The starting design is a 90-residue minibinder that rests two of its helices, the first and third, against a largely helical face of its target, with a loop and part of the second helix reaching toward the target's C-terminal end. That target is an antitoxin Xre/MbcA/ParS-like toxin-binding domain-containing protein from Alphaproteobacteria.

Here is the target sequence: MVRSANSRFIDADRVLHDRIVASTDRIIKMMPAAAKAAAISSIDVPSLVFHLALGIPSVETDDPETAERITNAIAFKRRLIDAAGGALTAEKVRALLGHKTIQAVYKAVKDRRLLMVEDNGTKLFPVFQFDGNAILSGISKVLNAAPQTTRWAILQYLVGGDEGLDGMRPIELLKGSEVEVERVVRFARTLED

And here is the starting binder: MRRRLRSADLEDFARFVILFPRPRGRSIARRQRALLRELLREFPDLEELKEELRKALRVFAEVFFGVDDEELFERQIRRVYREVDEVARE

In silico complex, binder last:
């Protein structure tokens, strides 16, 4: 009871804070060098906000219904990451897997051996896919079973229950026997079949 | 007023489409069409539905993938509109 009311109010503040941080990071990454120099030289907050606004998404945010949809979409992304047990940064993945460079991590993503999602330009690596210093073998099999499926949709599949899996989550089955892993991979093909 | 119910259903469909932009699997395609049939029941005016879908899809596309590719977004919109027309003819 108290948790529900407090969570709703607290959740709104956290969503707004996370939105501001994520948007600022994205804007900075997209800014031309001259625009960055102008923003760095800003003498006050209004001037800083003005220079940052050039990179703000085209989605209109003055409409209350649109603002609510943005909030819901951000909350849904957070729920997927939380269901995955959180996420690591590329540097933490590099260290965990024993790679010498971050480029080796990105090559594993490109080669569909490692699952990555982007959250407003930030590269996140869901924790469930790691088993000690290795990636669960089923991750690559799932990624290659659904090559046209977005990384976020694959994450949703992996952390969500499916009626065809008796309500069990793929992330649990991927830690099981080869039969269970193959079942997850077979069902991943239905995302595209 | 059914505005809130329609908005939640609109969000569910928009989220599903953004995550599965090419629903090639029969199960995923069936679920997508089922969501769309529910929306058609709630939005008798097809042009109103299409306009609301465009707005919702843009939000989810921005939040999940960013705004970098307007051409890709418009291709997705055209595909969604074709499916709306197809299902409405059923």

Nothing here is measured: the structures are predictions, and each effect comes from comparing one computed interface with another.

In the middle of the site, the binder's Leu19, Phe60, Val63, Phe64 and Phe65 cover a mostly nonpolar patch around the target's Ala73, Phe76, Trp152 and Ala153. To one side, the binder's Glu11 and Glu52 meet the target's Arg69. Each variant is made from the best design so far and compared with it.

We begin with Phe64→Tyr, in the third helix, where the binder's ring lies against the target's Phe76, Lys77 and Trp152. Predicted binding is greatly reduced, and the binder can no longer be placed with confidence. The only addition is a hydroxyl, so this pocket probably lacks either the room or a hydrogen-bond partner for it.

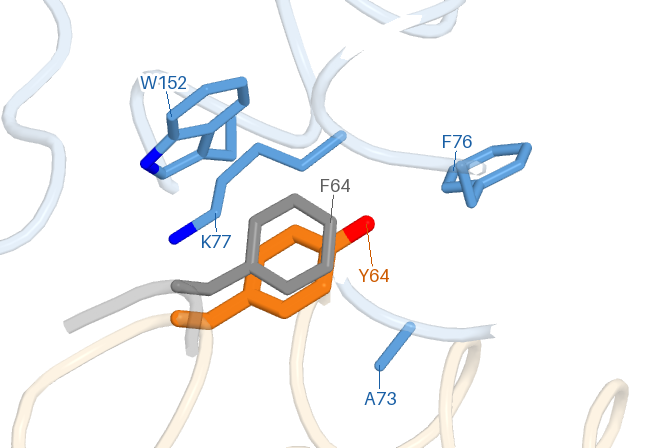
Phe64→Tyr beside the target's Phe76, Lys77 and Trp152, with the old side chain gray, the new one orange and target residues blue. Dashes in these pictures mark polar contacts in a single prediction; the description keeps to bonds found in a majority of the models.

Next door is Val63→Ile. The valine touches the target's Ala73, Ile74 and Lys77, and its backbone hydrogen-bonds to that lysine. Predicted binding is essentially unchanged. Isoleucine keeps those contacts and also reaches the target's Leu54, but the extra touch seems to add little, and we keep valine.

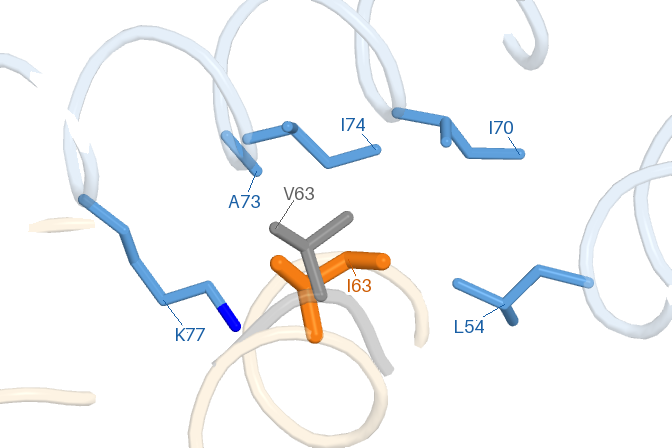
Val63→Ile among the target's Leu54, Ala73, Ile74 and Lys77.

Phe20→Lys takes us to the binder's loop, where the ring rests on the target's Thr149, Ala153 and Leu191. This variant is expected to be a weaker binder. The pose shifts, the backbone at position 20 hydrogen-bonds to the target's Gln156, and the binder's Glu52 loses its salt bridge to Arg69. A flexible, charged side chain is likely a poor substitute for a nonpolar anchor.

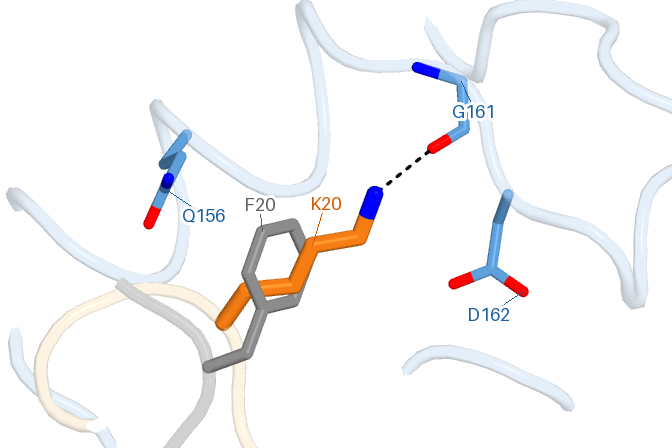
Phe20→Lys near the target's Gln156, Gly161 and Asp162, with the old binder laid onto the new pose.

With Val63→Leu we return to the valine over the target's Ala73, Ile74 and Lys77. Predicted binding is reduced, and no reliable pose emerges. Leucine is the same size as the tolerated isoleucine, which points to shape: valine and isoleucine both branch right next to the backbone, while leucine branches one carbon farther out.

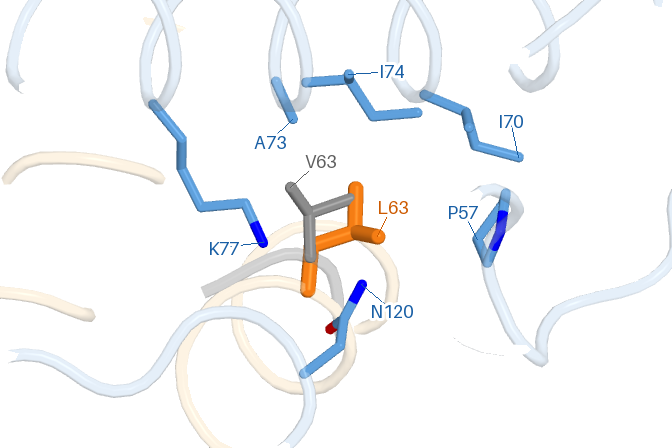
Val63→Leu with the target's Ile70, Ala73, Ile74 and Lys77.

Ile18→Glu changes a residue in the binder's first helix that has no steady contact with the target. The result is expected to be a much weaker binder, and its placement is uncertain. No lost contact explains this. Perhaps the isoleucine supports the binder's own fold, or a charge is unwelcome so near the interface.

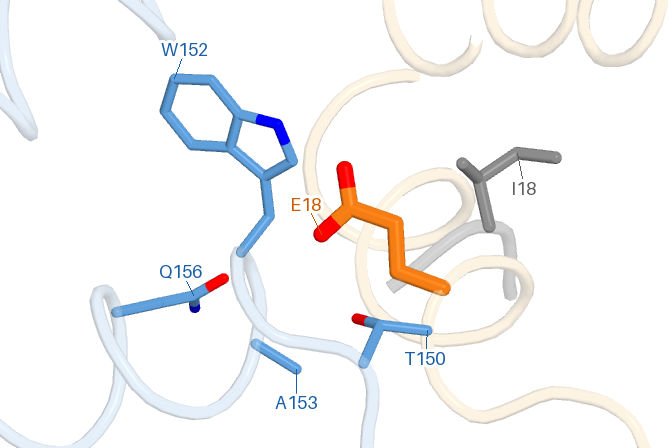
Ile18→Glu laid onto the earlier design's pose, with the target's Thr150, Trp152, Ala153 and Gln156.

Earlier in that helix comes Ser7→His, at a serine that only grazes the target's Glu65 and Arg69. The edit leaves predicted binding about the same. Histidine leans on Glu65 and hydrogen-bonds to Arg69, but such contacts at the rim may be worth little more than the water they displace. We stay with the starting design.

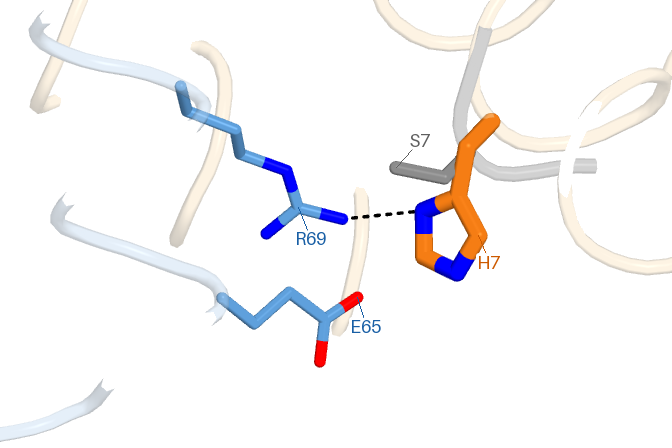
Ser7→His beside the target's Glu65 and Arg69.

Now consider Arg15→Phe, where the binder's arginine lies against the target's Phe76. Predicted binding is improved, and this becomes the best design so far. The new ring touches the target's Phe76, Leu80 and Gln156, and the binder's Glu11 and Phe60 now meet Phe76 too. An aromatic ring probably suits this nonpolar surface better than a charged chain does.

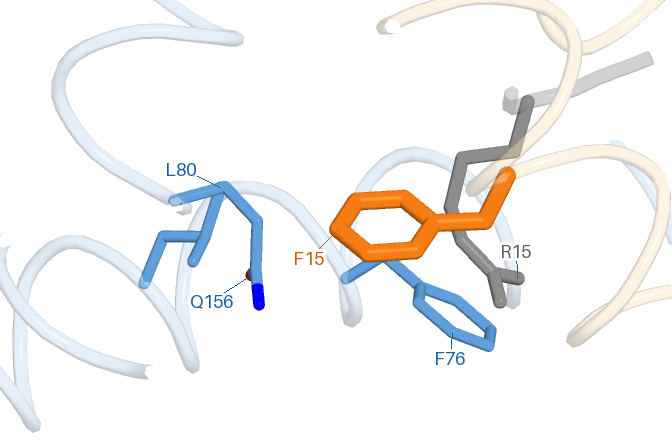
Arg15→Phe with the target's Phe76, Leu80 and Gln156.

On that background we try Leu19→Gln. The leucine now sits against the target's Trp152, Ala153 and Gln156. Predicted binding is sharply reduced. Glutamine hydrogen-bonds to the target's Thr150 but gives up the leucine's packing, while the binder's Glu11 leaves the target's Asn72 for Arg79. The polar bond apparently cannot repay the lost nonpolar contact.

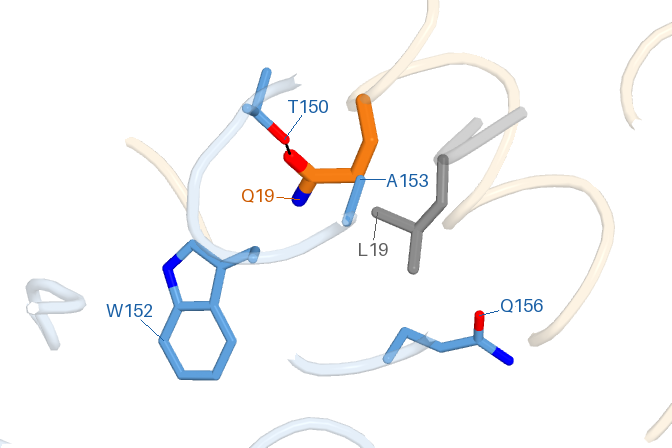
Leu19→Gln among the target's Thr150, Trp152, Ala153 and Gln156.

Phe15→His exchanges the ring that touches the target's Phe76, Leu80 and Gln156 for a different ring. We expect a far weaker binder from this variant, which has no dependable pose. Histidine is smaller and more polar, suggesting that phenylalanine's broad hydrophobic face matters more than aromatic character alone.

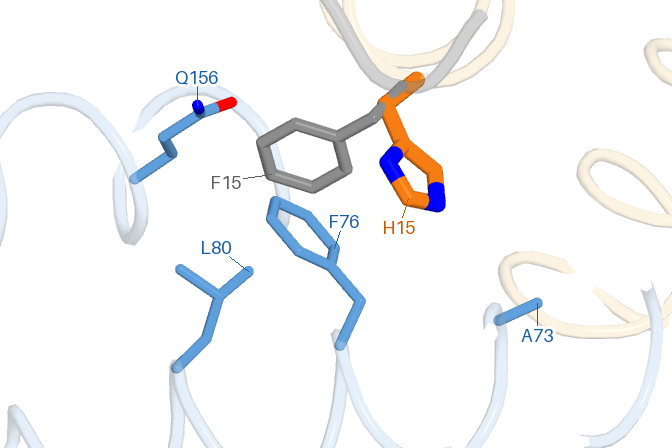
Phe15→His with the target's Ala73, Phe76, Leu80 and Gln156.

One position along, Phe16→Thr replaces a ring that just brushes the target's Gln156. Predicted binding is greatly reduced, and the binder's position becomes unclear. So light a contact hardly accounts for that. The ring may brace the binder internally, and threonine is also less comfortable in a helix.

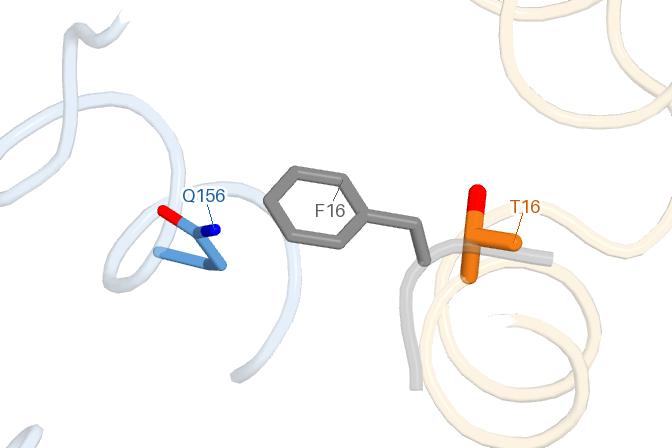
Phe16→Thr beside the target's Gln156.

Glu52→Gln removes a charge from the third helix. The glutamate forms a salt bridge with the target's Arg69, but also sits near the like charge of the target's Glu65. This variant is expected to bind much more weakly, and it finds no convincing pose. Since glutamine is nearly the same shape, the attraction to Arg69 likely outweighs the repulsion.

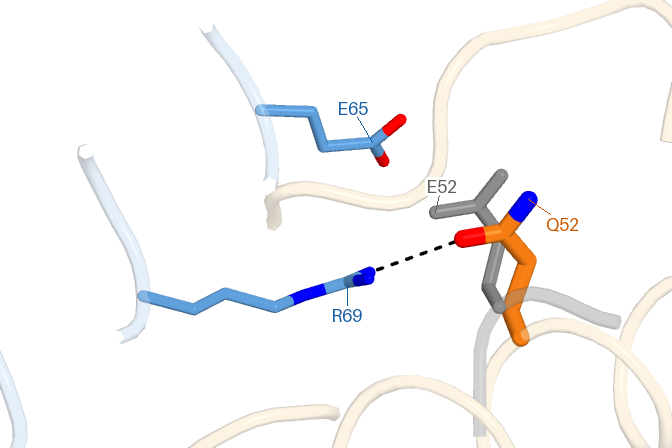
Glu52→Gln with the target's Glu65 and Arg69.

Arg4→Met also removes a charge, one that pairs with the target's Glu68 in the best design so far. Here predicted binding is heavily reduced. Methionine finds no steady partner, and the binder's Phe15 slips from the target's Leu80 and Gln156 toward Ala73. The salt bridge may help align the first helix in this design.

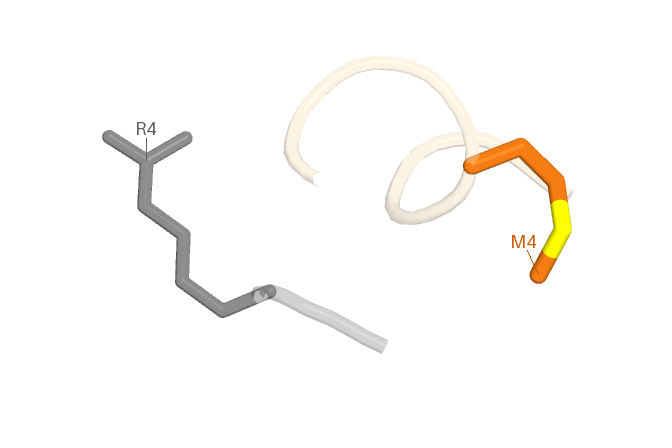
Arg4→Met, with the old binder laid onto the new pose and no target residue near enough to draw.

Back in the middle of the site, Phe60→Thr alters a residue covering the target's Ala73 and Phe76. A much weaker binder is expected. Threonine makes no lasting contact with the target, and the binder's Phe15 again loses Leu80 and Gln156. The short side chain probably leaves a gap that its neighbours shift to fill.

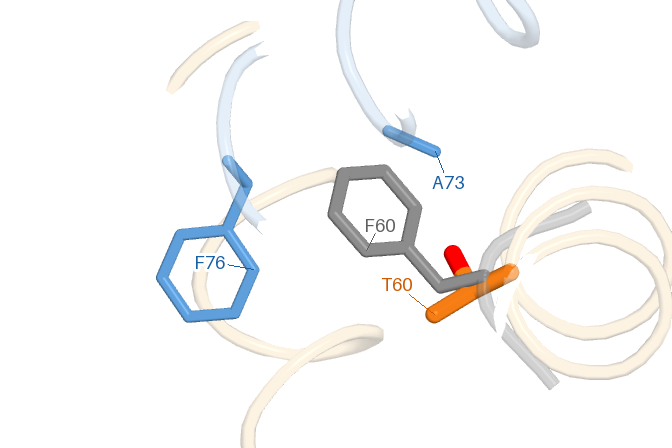
Phe60→Thr beside the target's Ala73 and Phe76.

What about Phe60→Tyr, which adds a hydroxyl to that same ring over Ala73 and Phe76? Predicted binding is again greatly reduced. Tyrosine keeps both contacts, but the binder's Glu11 loses its hydrogen bond to the target's Asn72, and Val63 loses its packing against the target's Lys77. Making room for the hydroxyl seems to disturb the surrounding fit.

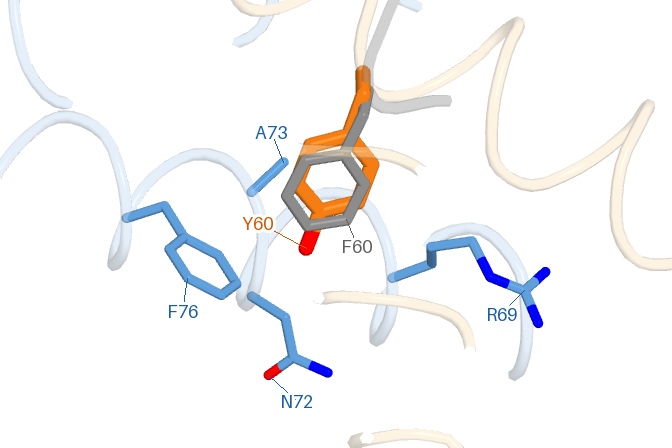
Phe60→Tyr with the target's Arg69, Asn72, Ala73 and Phe76.

Phe65→Met replaces the binder's ring against the target's Thr150 and Trp152 with a flexible nonpolar chain. This is expected to be a far weaker binder. Methionine holds on to Thr150 but loses Trp152, and the binder's Val63 no longer presses on Lys77. The ring's contact with the tryptophan is probably what is missed.

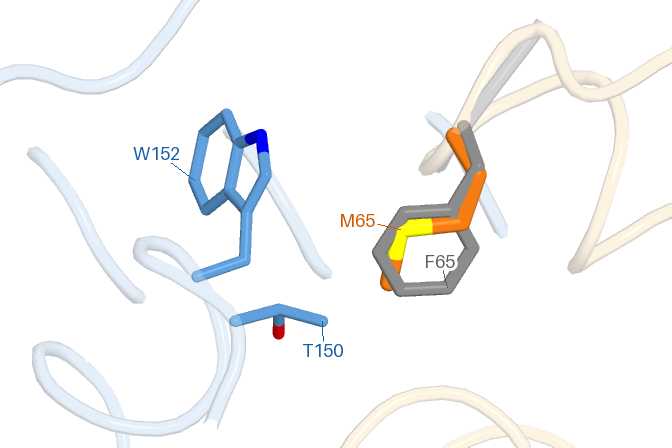
Phe65→Met beside the target's Thr150 and Trp152.

In the binder's loop, Gly25→Ser adds a side chain where there is no steady contact with the target. Predicted binding is improved, so we carry Ser25 forward with Phe15. The serine settles against the target's Thr190, and their backbones form a hydrogen bond. Glycine has the same backbone groups, so serine may help by limiting the loop's freedom and holding it in position.

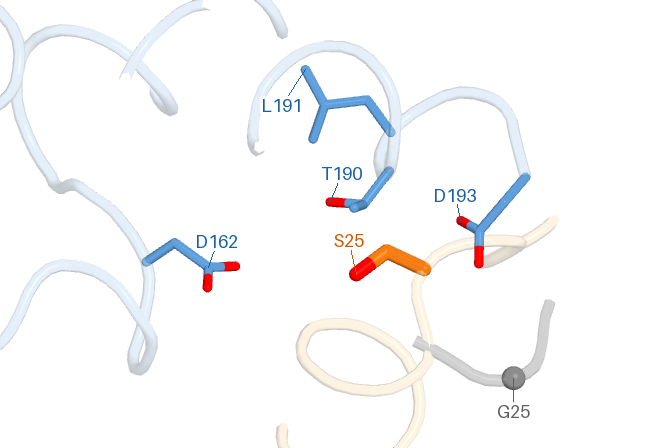
Gly25→Ser near the target's Asp162, Thr190, Leu191 and Asp193, with the old binder laid onto the new pose.

With that loop in place, Leu19→Gln comes up again, the leucine still lying against the target's Trp152, Ala153 and Gln156. Predicted binding is reduced, though less severely than before. Glutamine bonds to the target's Thr150 and this time keeps contact with Ala153, which may soften the loss, but the binder's Glu11 again leaves Asn72. Both variants suggest a preference for a nonpolar side chain here.

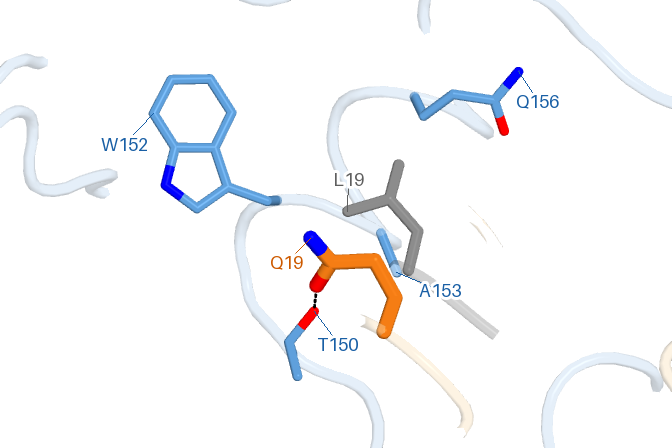
Leu19→Gln with the target's Thr150, Trp152, Ala153 and Gln156.

Ser7→Asp revisits a serine that by now has no steady contact with the target. This variant is expected to be a stronger binder, and we keep the edit. Aspartate forms a salt bridge with the target's Arg69, as the binder's Glu11 now does too, although the binder's Ser27 loses a hydrogen bond to the target's Asp162. Histidine reached the same arginine in an earlier background without benefit, so the negative charge is the likely difference.

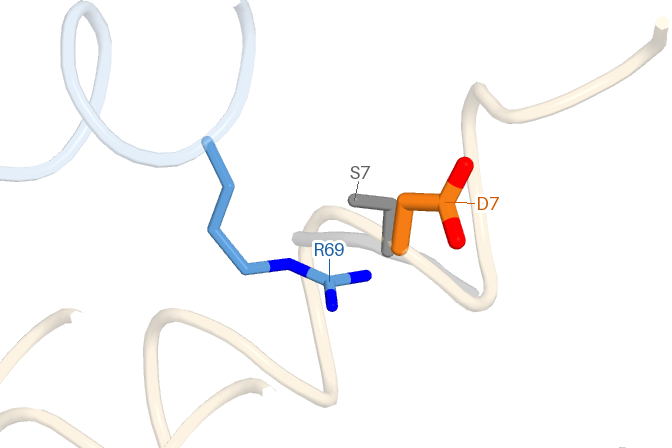
Ser7→Asp beside the target's Arg69.

That gives us the best design overall, carrying Arg15→Phe, Gly25→Ser and Ser7→Asp. Its predicted binding is greatly improved over the start, and its interface is modelled with confidence.

Here is its sequence: MRRRLRDADLEDFAFFVILFPRPRSRSIARRQRALLRELLREFPDLEELKEELRKALRVFAEVFFGVDDEELFERQIRRVYREVDEVARE

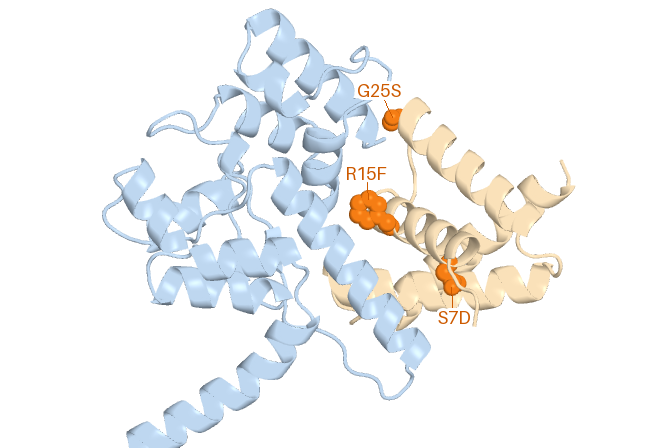
The whole final complex, with the target pale blue, the binder pale orange and the side chains that differ from the start as orange spheres.

So what does this target want from a binder? At the centre, the predictions favor closely fitted hydrophobic side chains: phenylalanine at binder positions 15, 60, 64 and 65 and leucine at 19, gathered around the target's Phe76 and Trp152, with Phe20 alongside and valine or isoleucine at 63. Around the target's Arg69 they favor acidic side chains, supplied by Asp7, Glu11 and Glu52. In the loop they favor serine at 25, whose backbone pairs with the target's Thr190.

They argue against making that centre more polar, even by a hydroxyl, and against removing its rings, putting leucine at 63 or neutralizing Glu52. They also favor keeping the binder's Arg4, Phe16 and Ile18, which touch the target little or not at all in the final model, yet were each costly to replace.